A nanobody against ribosomal protein uL30

The target was large ribosomal subunit protein uL30 from Thermotoga neapolitana.

Target sequence: MPKKLKIKLVKSPIGYPWDQKDTVKRLGLRRMNQVVIKDDCPQIRGMIRKVRHLVEVEEVEEGGNEA

Starting nanobody and first template, numbered sequentially: QVQLVESGGGLVQPGGSLRLSCAASGSIYSDNGMGWYRQAPGKQRELVAHINSGGRTKYADSVKGRFTISRDNAKNTVYLQMNSLKPEDTAVYYCNEYYSYRIIRTGEIEVLYKSWGQGTQVTVSS

Co-folded model of the target and the binder:
Amino acid sequence: MPKKLKIKLVKSPIGYPWDQKDTVKRLGLRRMNQVVIKDDCPQIRGMIRKVRHLVEVEEVEEGGNEA
Amino acid sequence: QVQLVESGGGLVQPGGSLRLSCAASGSIYSDNGMGWYRQAPGKQRELVAHINSGGRTKYADSVKGRFTISRDNAKNTVYLQMNSLKPEDTAVYYCNEYYSYRIIRTGEIEVLYKSWGQGTQVTVSS
Repeated sequence: MPKKLKIKLVKSPIGYPWDQKDTVKRLGLRRMNQVVIKDDCPQIRGMIRKVRHLVEVEEVEEGGNEA
Repeated sequence: QVQLVESGGGLVQPGGSLRLSCAASGSIYSDNGMGWYRQAPGKQRELVAHINSGGRTKYADSVKGRFTISRDNAKNTVYLQMNSLKPEDTAVYYCNEYYSYRIIRTGEIEVLYKSWGQGTQVTVSS
């Protein structure tokens, strides 16, 4: 099953360098506690590493809706 | 950007039927599911039905046996067939795109709710 990344913005980018703010924006994170699902690839991992202190990350895979 | 447009609402007598449609622009059926929610005035929005990318369905207890969700991949459209309608089914019905995933570390299933439509009014009264 293809693996993806759940990325959640958990700390405000306010007060951090512009390149970190830009990285948060490029990940698609527009507001606090927003979640995005991204492919697990080197580009995304690199972006996460730059803003690791601002986000929480979990490895995920497509799940059923049998809940 | 995906846009969702609901249609098929209207006024119907108790015991009647309606078929709602939700047309999507763009490719939304790859890994994503679709759902119908409803909201009556002064109440919280509640789940009516989900259908995932594989065709598996889930229904609220209050509509089981009366409502049927389906999808037409060729038309990029999801439907809600509503039979045996009751006054308590009166609400604005919303279409929604969602993504369901499992956290690999814990095994927990989570749902991310994505796009919402503008809604279509369904009114059931004599």

All structures here were computed, and every effect on binding is a prediction from the modelled interface, not a measurement.

Round 1 tried Ile28Thr in CDR1. The prediction placed it about level with the template, which was kept. Neither side chain held a steady contact with the target. The binder's Asp31 lost its salt bridge to target Lys4, at no evident cost.

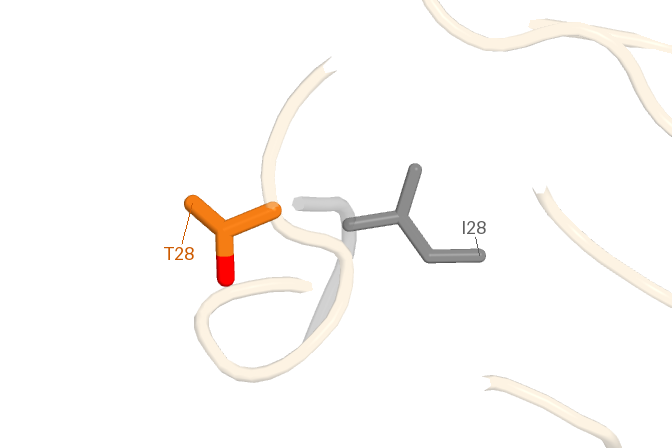
Ile28Thr, with no target residue near enough to draw; close-ups show old side chains in gray, new ones in orange and target residues in blue. Only one of the repeated predictions is pictured each time, with dashes for its possible hydrogen bonds; the text goes by what most predictions agree on, which may be fewer bonds.

Round 2 combined Ile51Gln in CDR2 with Ile103Gln in CDR3. This variant was predicted to bind far more weakly than the template. Ile51 had made no steady target contact, while Ile103 had rested against target Glu58. The variant could not be placed reliably on the target. Replacing hydrophobic side chains with polar ones may have disturbed the fold or the interface, but neither edit was isolated.

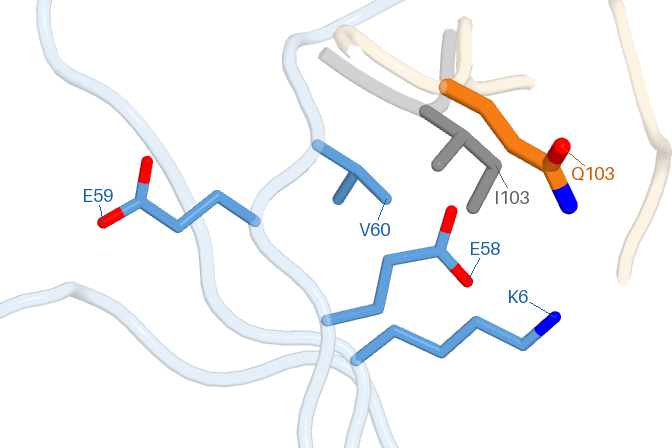
Ile103Gln with target Lys6, Glu58, Glu59 and Val60.

Round 3 tested Tyr98Ala in CDR3. Against the template, the variant was expected to bind more weakly, and it was dropped. Tyr98 had only grazed target Asn65, and alanine made no steady contact. So faint a touch did little to explain the decline.

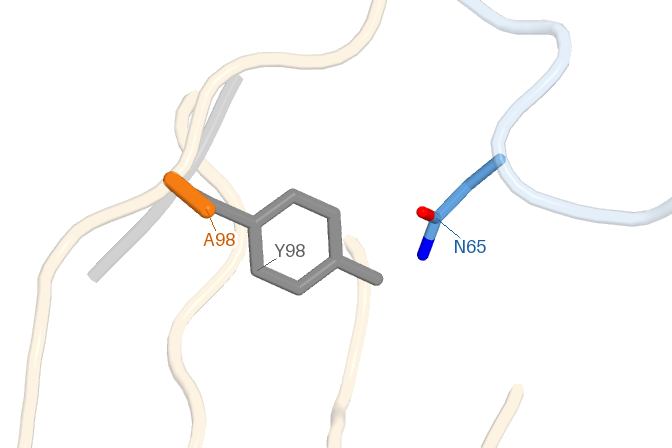
Tyr98Ala with target Asn65.

Round 4 paired Asn52Gln in CDR2 with Tyr101Leu in CDR3. The pair amounted to a large downgrade in predicted binding. Asn52 had brushed target Gly64 and Asn65, whereas the longer glutamine lay against Glu66 and hydrogen-bonded to its backbone. Tyr101 had covered target Lys6, Ile37 and Val60; leucine kept the latter two but traded Lys6 for Glu62. The binder's Leu112 reached target Ile37, and the Asp31 salt bridge disappeared. An aromatic ring may span this patch better than leucine, though the edits were not separated.

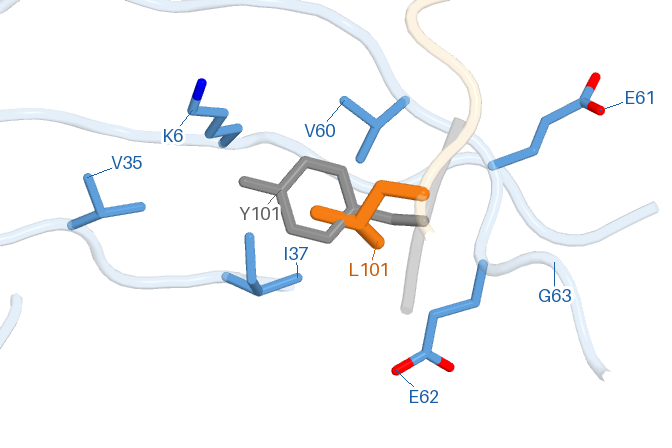
Tyr101Leu with target residues including Lys6, Ile37, Val60 and Glu62.

Round 5 brought Arg56Asn in CDR2 together with Tyr99Trp, Tyr101Met and Ile104Tyr in CDR3. The prediction put the set below the template. Asn56 gave up arginine's salt bridge to target Glu66 and only skimmed Ala67. Trp99 stayed on target Ile37 and added a hydrogen bond to Glu62. Met101 kept target Ile37 and Val60 but lost Lys6, while Tyr104 preserved isoleucine's contacts with target Lys3 and Glu59 through Glu61. The Asp31 salt bridge was again absent. The losses may have outweighed the new bond, but no single edit could be blamed.

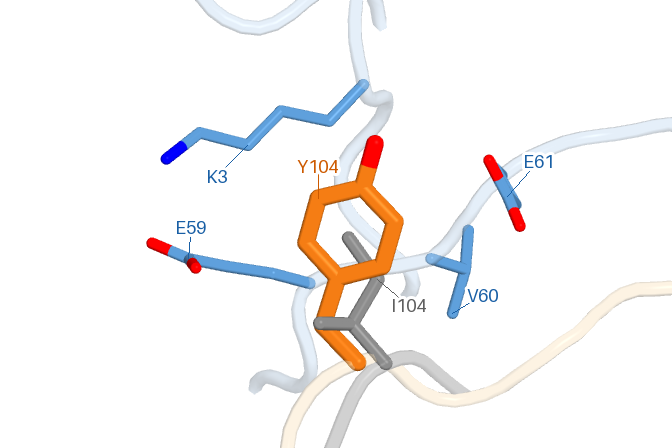
Ile104Tyr with target Lys3, Glu59, Val60 and Glu61.

Round 6 tried Tyr98Asp. The variant was a stronger predicted binder and became the template. Like alanine, aspartate made no steady target contact, so losing the touch on Asn65 explained neither result. The gain appeared in CDR1, where the binder's Tyr29 settled against target Ile37 and hydrogen-bonded to its backbone. Aspartate may have acted indirectly, by changing how the loops sat.

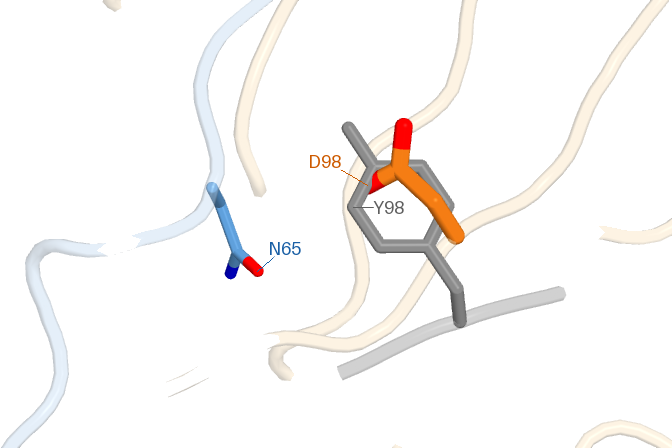
Tyr98Asp with target Asn65.

Round 7 combined Ser100Gln and Glu110Tyr in CDR3. Compared with the template, the variant was predicted to bind more tightly, and both edits were carried forward. Ser100 had hydrogen-bonded to the backbone of target Gly64; glutamine lay against Gly63 and paired with it backbone to backbone. Tyr110 gave up the salt bridge to target Lys6, which took a hydrogen bond from the binder's Tyr101 instead. A closer hold on the target's glycine-containing tail may have helped, although the credit could not be divided.

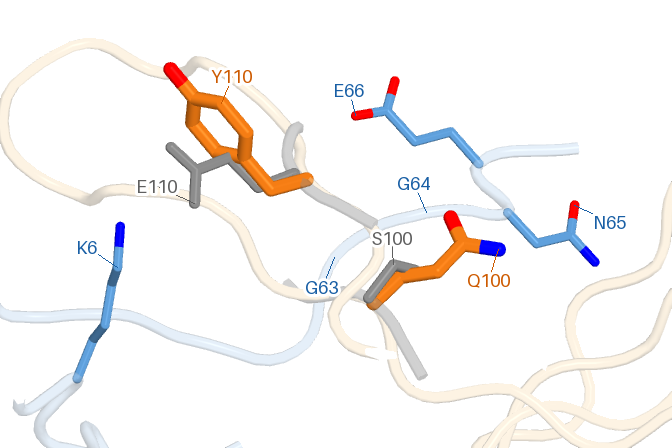
Ser100Gln and Glu110Tyr with target Lys6 and Gly63 through Glu66.

Round 8 tested Leu112Lys in CDR3. It was a large downgrade to modelled binding. Leucine had nestled against target Val35, which lysine scarcely reached. The binder's Tyr29 lost target Ile37, and Asp31 lost Lys4 while nearing the like-charged Glu62. New contacts from Tyr101 to target Glu62 and Tyr110 to target Lys6 did not compensate. A flexible, charged side chain was probably a poor match for the hydrophobic valine.

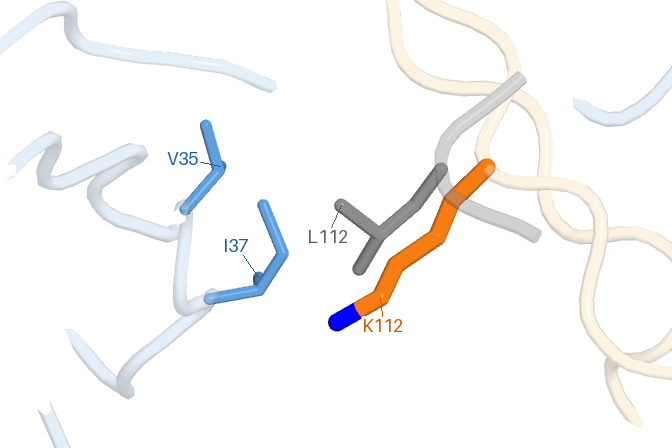
Leu112Lys with target Val35 and Ile37.

Round 9 made the CDR3 edits Tyr101His, Arg105His, Ile109Val and Leu112Thr. The prediction ranked them far below the template. No dependable bound arrangement emerged. The original residues had supplied, respectively, the cover over target Lys6, Ile37 and Val60, a salt bridge to Glu58, a light touch on the tail, and the contact with Val35. Shrinking all of them together plausibly removed too much support.

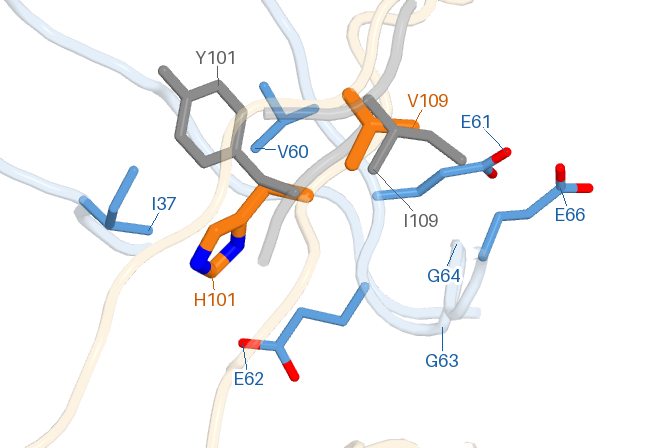
Tyr101His and Ile109Val with target residues including Ile37, Val60, Gly63 and Glu66.

Round 10 combined Asp31Glu, Ile51Gly, Asn52Gly and Arg105Lys, across all three CDRs. The variant was expected to be a far weaker binder than the template. Glu31 kept the salt bridge to target Lys4 and lay against Glu62. The glycines lost light contacts around target Asn65, with Gly52 just reaching Ale67's side of the tail, and Lys105 failed to keep arginine's salt bridge to target Glu58. The binder's Tyr29 also let go of target Ile37, and His50 of target Asn65. Adjacent glycines may have loosened CDR2, but their effect was not isolated.

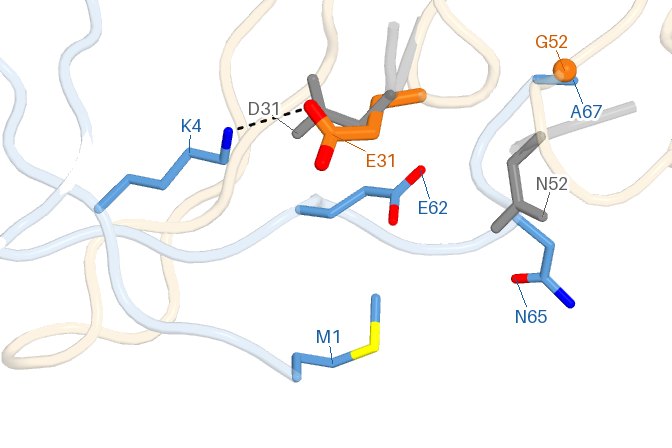
Asp31Glu and Asn52Gly with target Met1, Lys4, Glu62, Asn65 and Ala67.

Round 11 paired Arg102Met with Glu108Ile in CDR3. Variant and template were predicted to bind about equally, so the template stayed. Methionine lost arginine's salt bridge to target Glu61 but kept the packing and backbone hydrogen bond, suggesting that the charge was dispensable. Position 108 made no steady target contact either way.

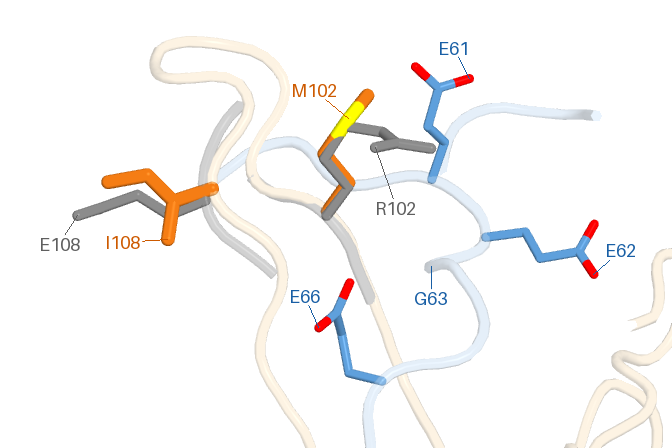
Arg102Met and Glu108Ile with target Glu61, Glu62, Gly63 and Glu66.

Round 12 tried Glu108Ile alone. It was roughly neutral for predicted binding and was not adopted. Again neither residue engaged the target, and the result implied that Arg102Met had also been close to neutral.

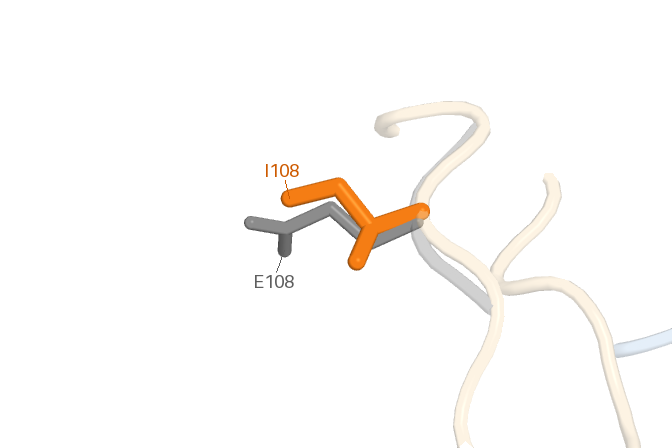
Glu108Ile, with no target residue near enough to draw.

Round 13 combined Arg102Met with Val111Ile in CDR3. The prediction placed this pair far below the template. Met102 kept only its backbone bond to target Glu61, and position 111 had no steady target contact before or after. The binder's Tyr99 and Asp31 moved against target Glu62, the latter bringing like charges together. Since Met102 had been tolerated earlier, the bulkier Ile111 may have shifted the loop, though it was not tested alone.

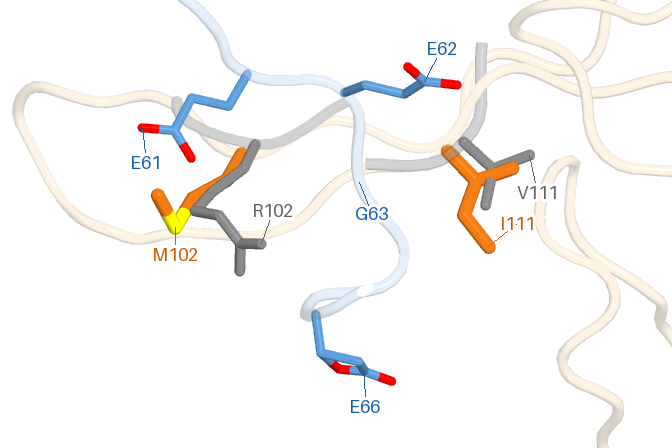
Arg102Met and Val111Ile with target Glu61, Glu62, Gly63 and Glu66.

Round 14 joined Met34Arg in CDR1 to Arg102Met, Glu108Ile and Tyr110Glu. This variant was predicted to be a stronger binder and became the template. Glu110 restored the salt bridge to target Lys6, while Tyr101 lost its hydrogen bond to that lysine. Met102 held target Glu61 through packing and backbone pairing, and positions 34 and 108 made no steady target contact. The restored charge pair was a plausible contributor, but an indirect effect of Arg34 could not be excluded.

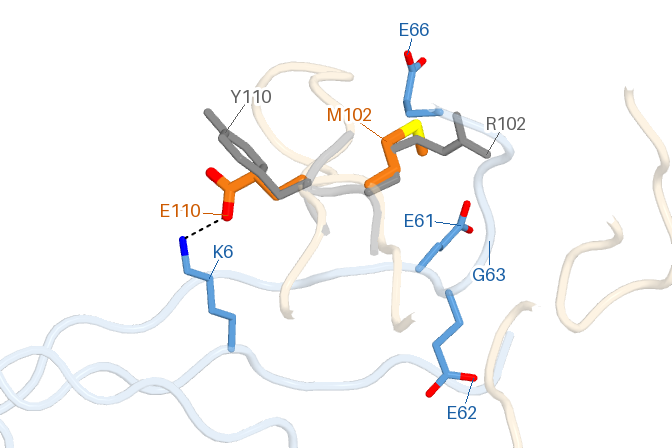
Arg102Met and Tyr110Glu with target Lys6, Glu61, Glu62, Gly63 and Glu66.

Round 15 tested Leu112Trp. Relative to the template, its computed binding was far weaker. Tryptophan still lay against target Val35, so the contacts did not explain the drop. Together with the lysine result, this suggested that the site needed leucine's size and shape as well as its hydrophobicity.

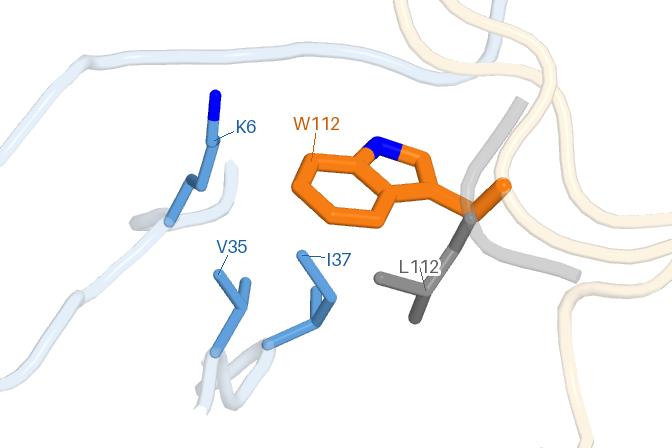
Leu112Trp with target Lys6, Val35 and Ile37.

Round 16 combined Ile51Ser and Asn52Thr with Ile103Leu and Ile104Asp. The set was a large downgrade in predicted binding. The variant found no reliable placement. Ile51 and Asn52 had lightly touched the target's tail, Ile103 had rested on Glu58, and Ile104 had lain across Lys3 and Glu59 through Glu61. Aspartate between those glutamates could have been repelled, although the other edits might also have contributed.

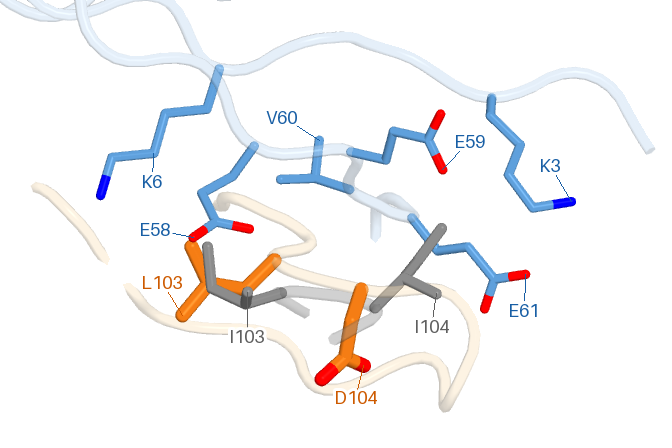
Ile104Asp and Ile103Leu, laid onto the template's pose, with target Lys3, Lys6 and Glu58 through Glu61.

The best design came from round 14 and carried Met34Arg, Tyr98Asp, Ser100Gln, Arg102Met and Glu108Ile. Its interface was modelled with confidence, and its predicted binding was far better than the starting nanobody's.

Final sequence: QVQLVESGGGLVQPGGSLRLSCAASGSIYSDNGRGWYRQAPGKQRELVAHINSGGRTKYADSVKGRFTISRDNAKNTVYLQMNSLKPEDTAVYYCNEDYQYMIIRTGIIEVLYKSWGQGTQVTVSS

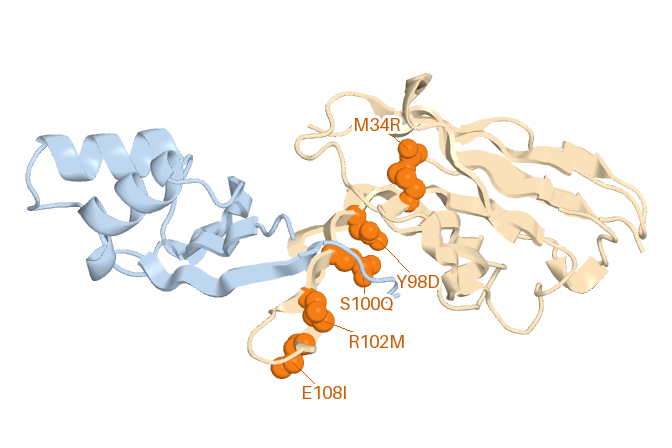
The final complex, with the target pale blue, the binder pale orange and side chains that differ from the start as orange spheres.

The predictions favored a CDR3 that paired backbone to backbone with target Glu59, Glu61 and Gly63, using Ile104, Met102, Gln100 and Tyr101. Around that pairing they favored hydrophobic cover: leucine at binder position 112 on target Val35, tyrosines at 29 and 99 on Ile37, tyrosine at 101 across Lys6, Ile37 and Val60, and isoleucines at 103 and 104. The best design also matched binder Asp31, Arg105 and Glu110 to target Lys4, Glu58 and Lys6, and held the tail around target Asn65 with His50, Arg56 and Gln100. Position 102 did not appear to need a charge, and aspartate was preferred at 98 despite making no steady contact. The clearest things to avoid were lysine or tryptophan at 112 and alanine at 98. Replacing Ile51 or Tyr101, enlarging Val111 and placing an acid at 104 were also disfavored, though only in combination with other edits.